The binder covers a mostly helical patch on a TIR domain-containing protein from Alteromonadales. This surface mixes greasy and polar side chains, with loops along its edges. Nothing here is measured in a lab: structures and outcomes alike are computed.

Target sequence: MESVFISYSTDASKKAKSVSNYLSKLGVNSFVFEKNLEREVGNHQAQIRNEISNSNSIILILSVRSKDSPWVSHELGIALGLNKQIYVFKTSHNMTLPNYIDTLNLRVLNKLDELDNYYKKIGK

Starting binder sequence: MKKELKKLFKKLFKKEKNGPFFPFYSYVVLYYYLSQSGSEKNRKHKKKLLKHLKKDFESFKKYAGLDDSVTFEQVIEAMIEFFEEEEEKSQ

The predicted pose of the binder on its target:
Amino acid sequence: MESVFISYSTDASKKAKSVSNYLSKLGVNSFVFEKNLEREVGNHQAQIRNEISNSNSIILILSVRSKDSPWVSHELGIALGLNKQIYVFKTSHNMTLPNYIDTLNLRVLNKLDELDNYYKKIGK
Amino acid sequence: MKKELKKLFKKLFKKEKNGPFFPFYSYVVLYYYLSQSGSEKNRKHKKKLLKHLKKDFESFKKYAGLDDSVTFEQVIEAMIEFFEEEEEKSQ
């Protein structure tokens, strides 16, 4: 069964639940990881690496509180190093992405139905 | 030099919520992880990040108040060690 690592901060908990529920309807399991961005960088590095390693793909939910946090670059670095497929899910259509995300030319999603392009199996 | 740089980064890390420290630091962290990979795709990403880091280095030097003699390599090495030390505190 396909599995996804979903990372978000507390200001995106509603969106994270919506993404997880939507993936479940597509038959995709998810590991949902809530970040407390007021904690030290790297607090959960070993857990994050293990969970990313066990996932087929990564969804990083980018919110106002998280978009400029080193936590996002940390998770992107782990996922890139493990050669995992990465999607960035914006919580707001008008959100400006940090330059280091643009530099990596990652897939950016804004709406739940865009998940169909990557997770929906045709002919089921 | 390395000890002095890390002490400065610790100060900037604690003080700066919206300052220029975190954008530069984010690129360094990403560069650190990409340096551990041998894949061709990651080598291309690493080259792009390094180019960006070098481009931003003079602006970071001014922001951080670093002496003109401080090199790019010294800053990157010290910042990676700072990152590793911050992670160790969480264990």

The binder lays its second helix across the target's P70, H74 and Y100, with its third and fourth helices alongside. Each mutant is built from, and compared with, the incumbent, the best design so far.

## Position 30

What does L30->V do in the binder's second helix?

Prediction: The mutant is predicted to bind more tightly and becomes the incumbent. Leucine touches the target's S73, L76, Y100 and L104, while the shorter valine keeps only Y100. However, binder Y25 gains a hydrogen bond to target H74, and binder V29 reaches S73. Less bulk may let the helix settle better.

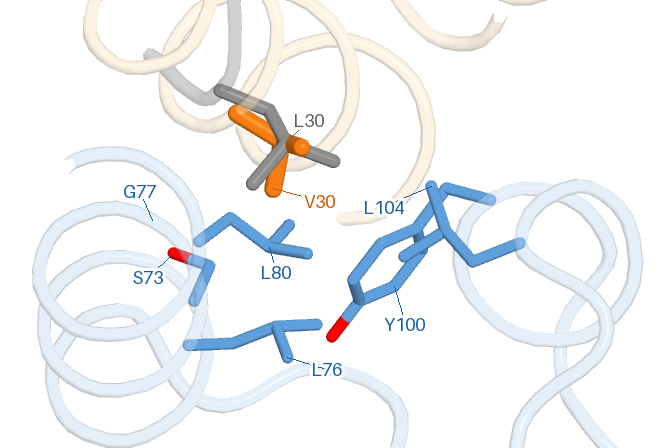
L30->V near target S73, L76, Y100 and L104, with the old side chain gray, the new one orange and target residues blue. Dashes in these pictures mark polar contacts in a single prediction; the description keeps to bonds found in a majority of the models.

## Positions 22, 27 and 33

What happens when F22->P, Y27->F and Y33->F come together in that helix?

Prediction: The modelled interaction gets much weaker. Proline gives up the target's P70 and only grazes D68. F27 retains target N99 and Y100, but F33 loses a hydrogen bond to Q45 and contact with H74. This mutant cannot separate their effects.

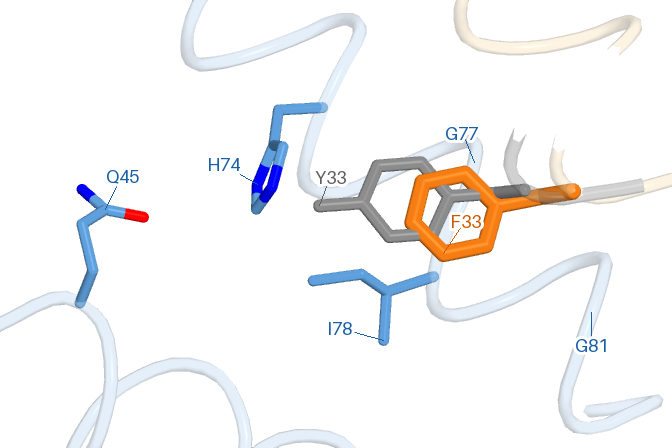
Y33->F near target Q45, H74, G77 and I78.

## Positions 13, 30 and 83

How does the binder fare with F13->I, V30->D and F83->L?

Prediction: Predicted binding is sharply reduced, and no reliable arrangement of the complex emerges. In the incumbent, F13 touches the target's V41 and P70, V30 touches Y100, and F83 touches H74. Shrinking two rings or putting charge in a greasy site could each be costly.

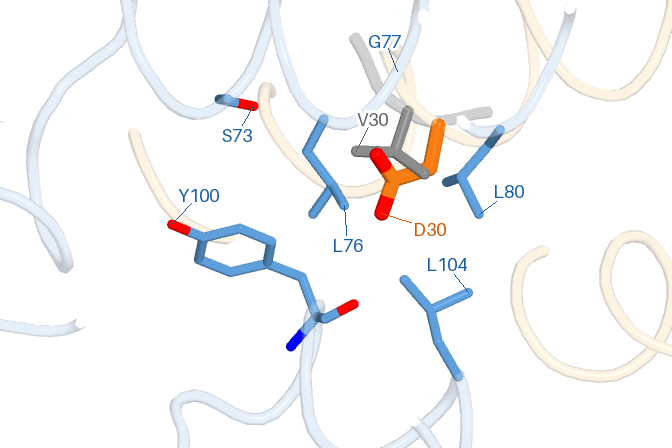
V30->D near target L76, L80, Y100 and L104.

## Position 29

What comes of V29->I, in the second helix?

Prediction: This mutant is expected to bind more weakly. Isoleucine keeps the target's S73 and H74 and adds P70, but binder Y25 loses its hold on H74, hydrogen bond included. The extra carbon may crowd this neighbor.

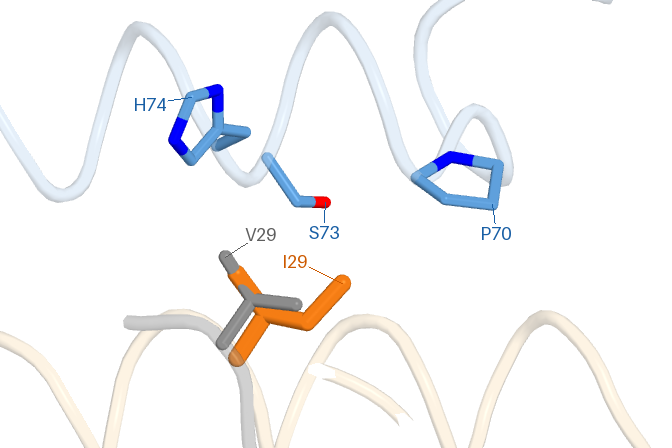
V29->I near target P70, S73 and H74.

## Position 26

How does S26->Q affect the same helix?

Prediction: The modelled interaction gets stronger, and Q26 joins the incumbent. Serine simply rests against the target's Y100. Glutamine keeps that contact, touches S73 and hydrogen-bonds to the backbone of K67. Its length probably brings a polar partner within reach.

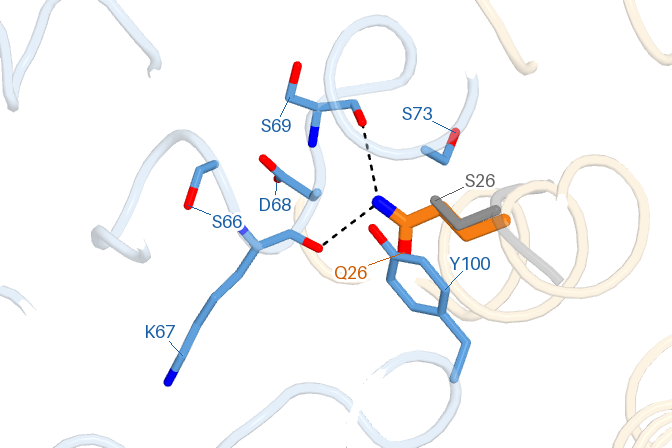
S26->Q near target K67, S73 and Y100.

## Positions 29, 39 and 49

What follows from combining V29->N, S39->Q and L49->N?

Prediction: Predicted binding falls steeply, and the binder cannot be placed with any certainty. Previously, V29 touched the target's S73 and H74, the loop residue S39 hydrogen-bonded to N83, and L49 touched T103. Making two greasy contacts polar is a plausible cause, though no substitution is isolated.

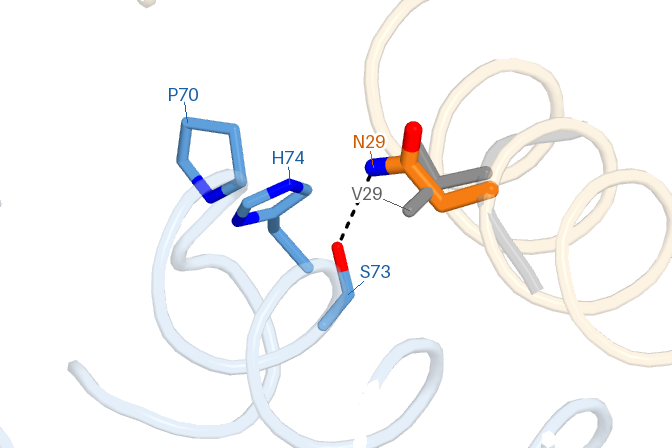
V29->N near target P70, S73 and H74.

## Position 45

What does H45->N do in the third helix?

Prediction: Predicted binding is essentially unchanged, so the incumbent stays. Both side chains lie against the target's L104, suggesting that the ring is dispensable. Binder E87 trades a hydrogen bond to target H74 for a salt bridge with R49.

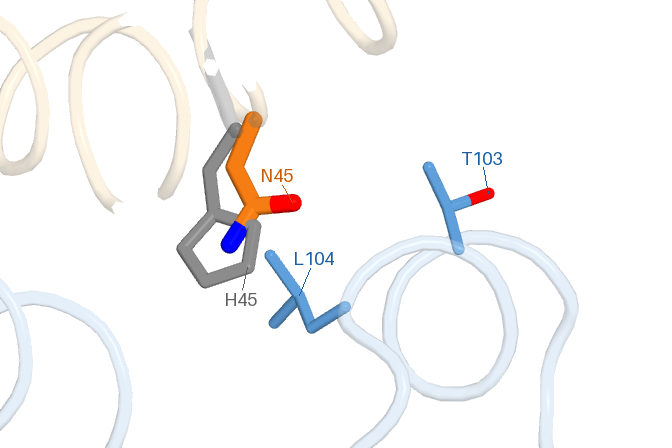
H45->N near target T103 and L104.

## Position 27

How does Y27->D play out in the second helix?

Prediction: The modelled interaction weakens. Tyrosine lies against the target's N99 and Y100, whereas aspartate offers just a hydrogen bond to the Y100 backbone. Binder S39 and N42 also lose their bonds to target N83. New backbone bonds elsewhere apparently cannot compensate.

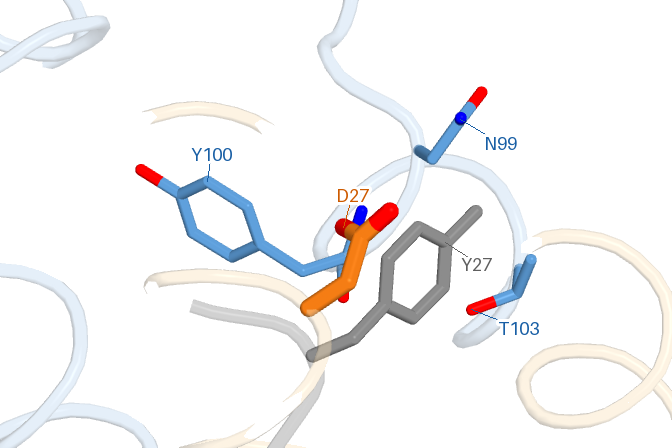
Y27->D near target N99, Y100 and T103.

## Positions 17, 41 and 49

What is the effect of K17->Y in a loop, with K41->Q and L49->I in the third helix?

Prediction: Predicted binding is improved, and all three substitutions carry forward. Neither Y17 nor Q41 makes lasting contact with the target. I49 keeps target T103 and adds L104, while binder H52 gains a hydrogen bond to T103 and E87 swaps target H74 for R49. Isoleucine's fit is a tempting explanation, but the credit belongs to the group.

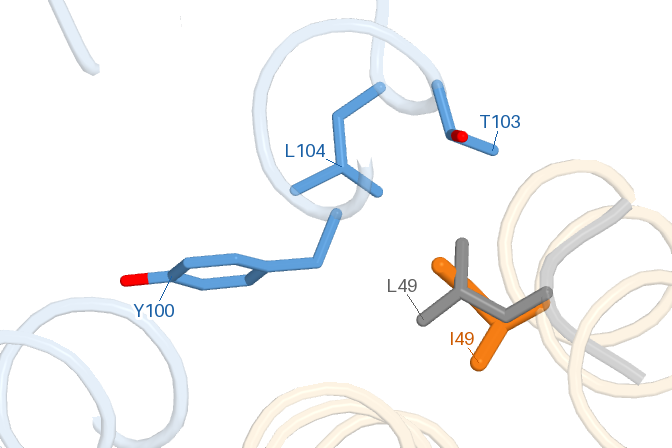
L49->I near target Y100, T103 and L104.

## Position 37

What about S37->Y, in the loop after the second helix?

Prediction: The mutant is predicted to bind more weakly. Both residues touch the target's G81, but only serine hydrogen-bonds to N83. Tyrosine's hydroxyl probably sits too far out to take over.

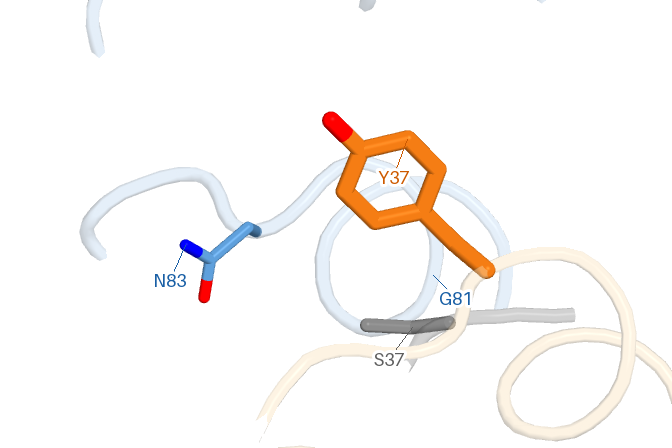
S37->Y near target G81 and N83.

## Position 27 in the current incumbent

What does Y27->D do in this background?

Prediction: The modelled interaction gets far weaker. This time aspartate forms no persistent target contact. Binder Q26 loses its bond to the target's K67 backbone, and V30 leaves Y100 and L104, suggesting that the ring helps seat its neighbors.

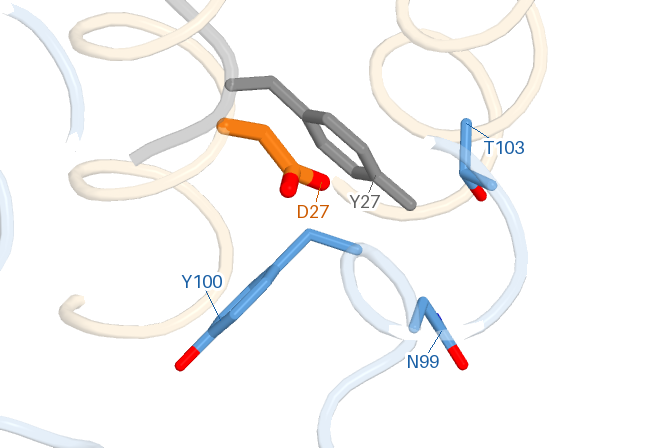
Y27->D near target N99, Y100 and T103.

## Position 83

How does F83->Y affect the fourth helix?

Prediction: Predicted binding is reduced. Phenylalanine touches the target's V41 and H74, and tyrosine keeps only H74. Binder Y33 also loses H74, and Q26 its bond to the K67 backbone. The added hydroxyl may disturb a closely fitted cluster.

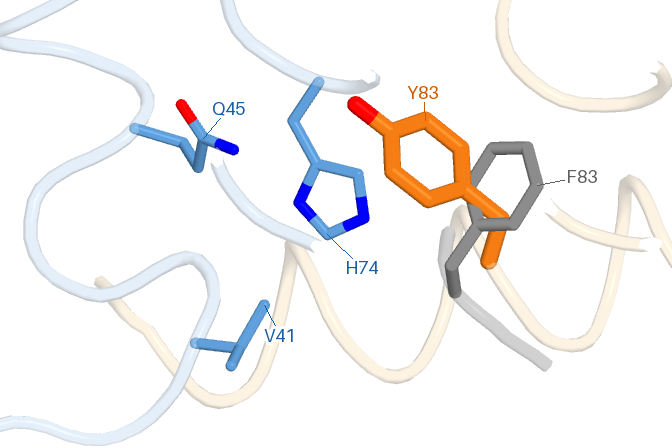
F83->Y near target V41, Q45 and H74.

## Position 33

What does Y33->F do on its own?

Prediction: Much weaker binding is predicted. The ring still lies against the target's G77 and I78, but both its contact with H74 and the hydrogen bond to it disappear. Only a hydroxyl has been removed, so that group appears important. Its loss may also have hurt the earlier mutant containing F33.

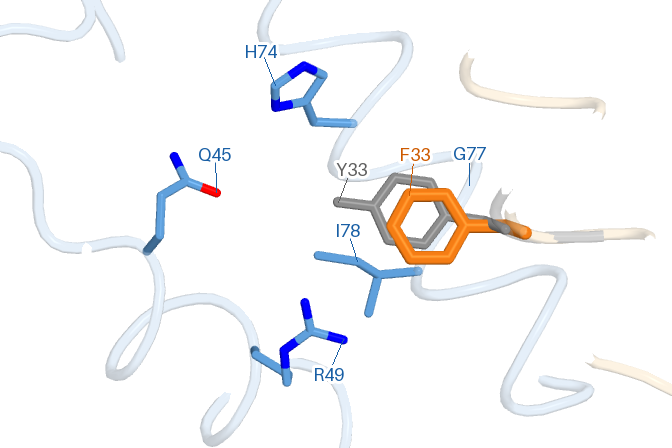
Y33->F near target H74, G77 and I78.

## Positions 27, 29 and 56

What results from Y27->D, V29->I and D56->E together?

Prediction: The modelled interaction is far weaker, with no dependable placement of the binder. The first two substitutions alter contacts with the target's N99, Y100, S73 and H74, and each has already lowered predicted binding alone. D56, in the third helix, had no regular target partner.

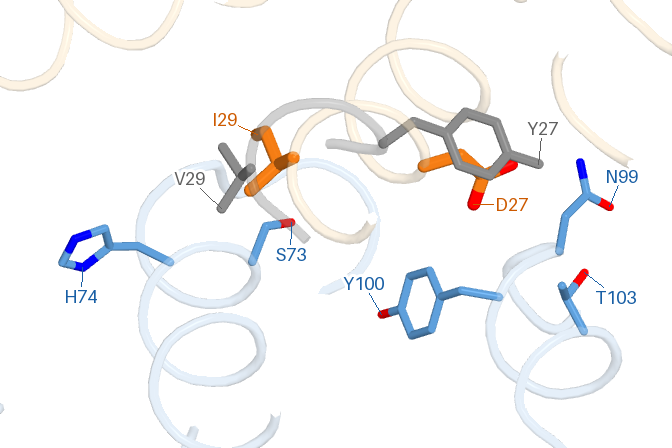
V29->I and Y27->D near target S73, H74, N99 and Y100.

## Positions 12, 29 and 58

How does the design respond to L12->K, V29->I and E58->K?

Prediction: It is predicted to bind more weakly. Positions 12 and 58, in the first and third helices, stay clear of the target. I29 keeps target S73 and H74, but binder Y25 again loses its hydrogen bond to H74. This echoes V29->I alone, although the lysines may contribute.

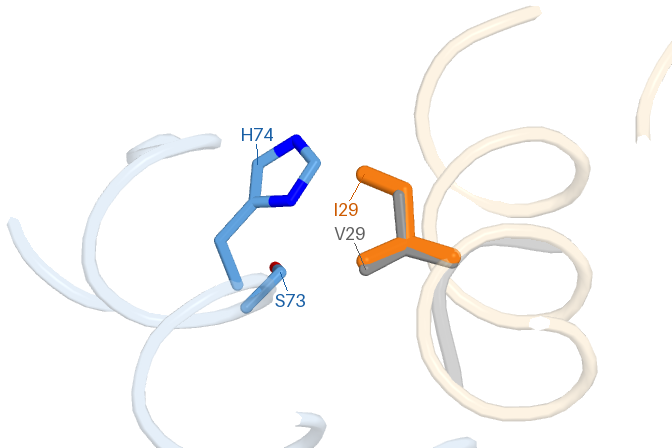
V29->I near target S73 and H74.

## Another side chain at position 27

What happens with Y27->M?

Prediction: Predicted binding drops a long way. Methionine leaves the target's N99 and only brushes Y100, while the salt bridge from binder E87 to target R49 disappears. Together with the aspartate results, this suggests that the site needs a broad, flat ring rather than greasiness alone.

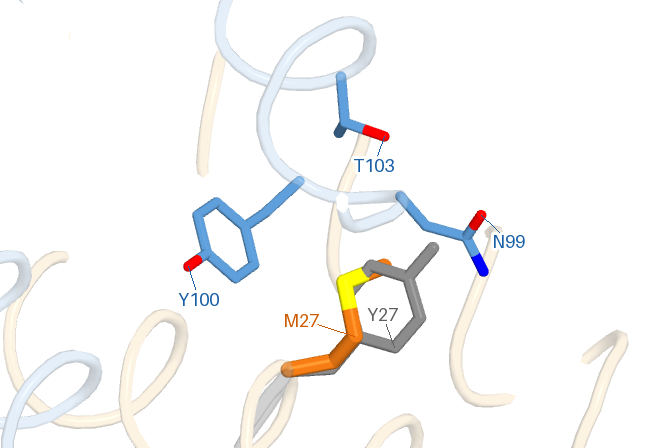
Y27->M near target N99, Y100 and T103.

## Position 25

What does Y25->D do in the second helix?

Prediction: The modelled interaction becomes much weaker. Tyrosine covers the target's P70 and H74 and hydrogen-bonds to H74, and aspartate sustains none of this. Aromatic rings sit well against proline and histidine, a role that a short, charged side chain is unlikely to fill.

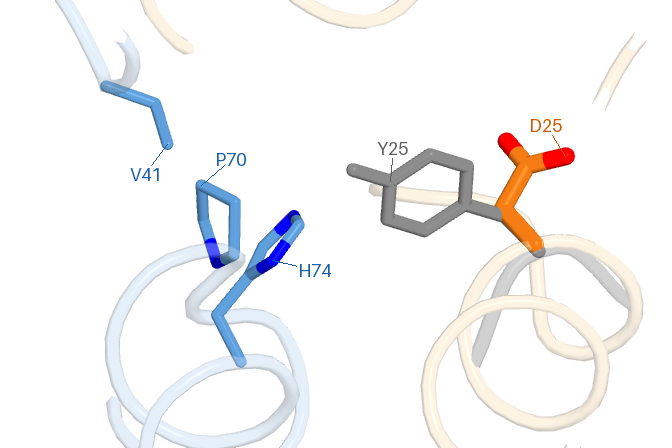
Y25->D near target V41, P70 and H74.

## Positions 6, 63 and 71

What is the effect of K6->V in the first helix, Y63->S in the third and T71->S in a loop?

Prediction: Predicted binding stays about level, and the incumbent is kept. None of these positions engages the target before or after, which may explain the tolerance.

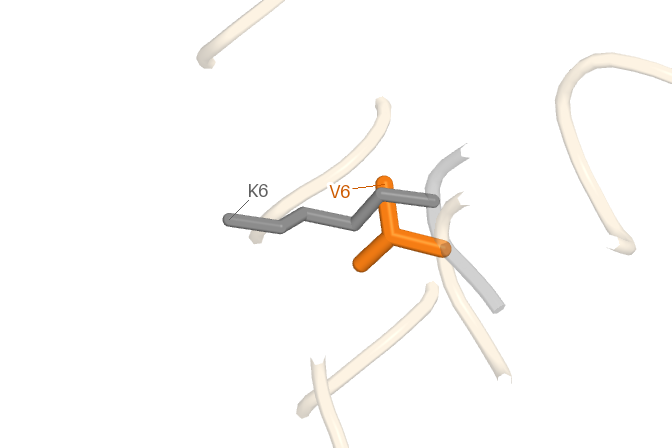
K6->V, with no target residue near enough to be drawn.

## The final design

The best design overall carries L30->V, S26->Q, K17->Y, K41->Q and L49->I. It is predicted to bind much more tightly than the start, with a confidently modelled interface.

Final binder sequence: MKKELKKLFKKLFKKEYNGPFFPFYQYVVVYYYLSQSGSEQNRKHKKKILKHLKKDFESFKKYAGLDDSVTFEQVIEAMIEFFEEEEEKSQ

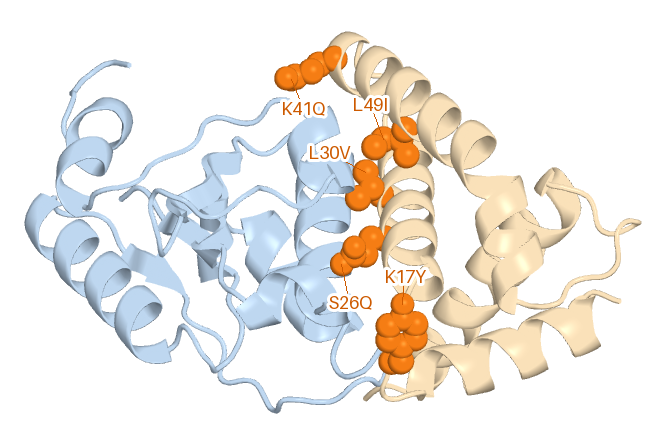
The final complex, with the target pale blue, the binder pale orange and side chains that differ from the start as orange spheres.

## What this target wants

The predictions favor a binder whose second helix carries the interface with three tyrosines. Y25 covers the target's P70 and hydrogen-bonds to H74, Y33 lies along G77 and I78 with its hydroxyl also on H74, and Y27 rests against N99 and Y100. Between them, compact valines suit positions 29 and 30, while glutamine at 26 reaches the target's K67 backbone and S73.

Around that helix, the models favor phenylalanine at binder position 83, beside target V41 and H74, and a small serine at 37 to bond with target N83. Isoleucine at 49 fits against target T103 and L104, although its benefit is never isolated. Position 45 accepts histidine or asparagine.

The predictions argue against aspartate at 25 or 27, methionine at 27, and removing the hydroxyl at 33. They also disfavor extra bulk at 29, 30 or 37 and an added hydroxyl at 83. Above all, they favor keeping the binder's tyrosines seated around the target's H74 and Y100.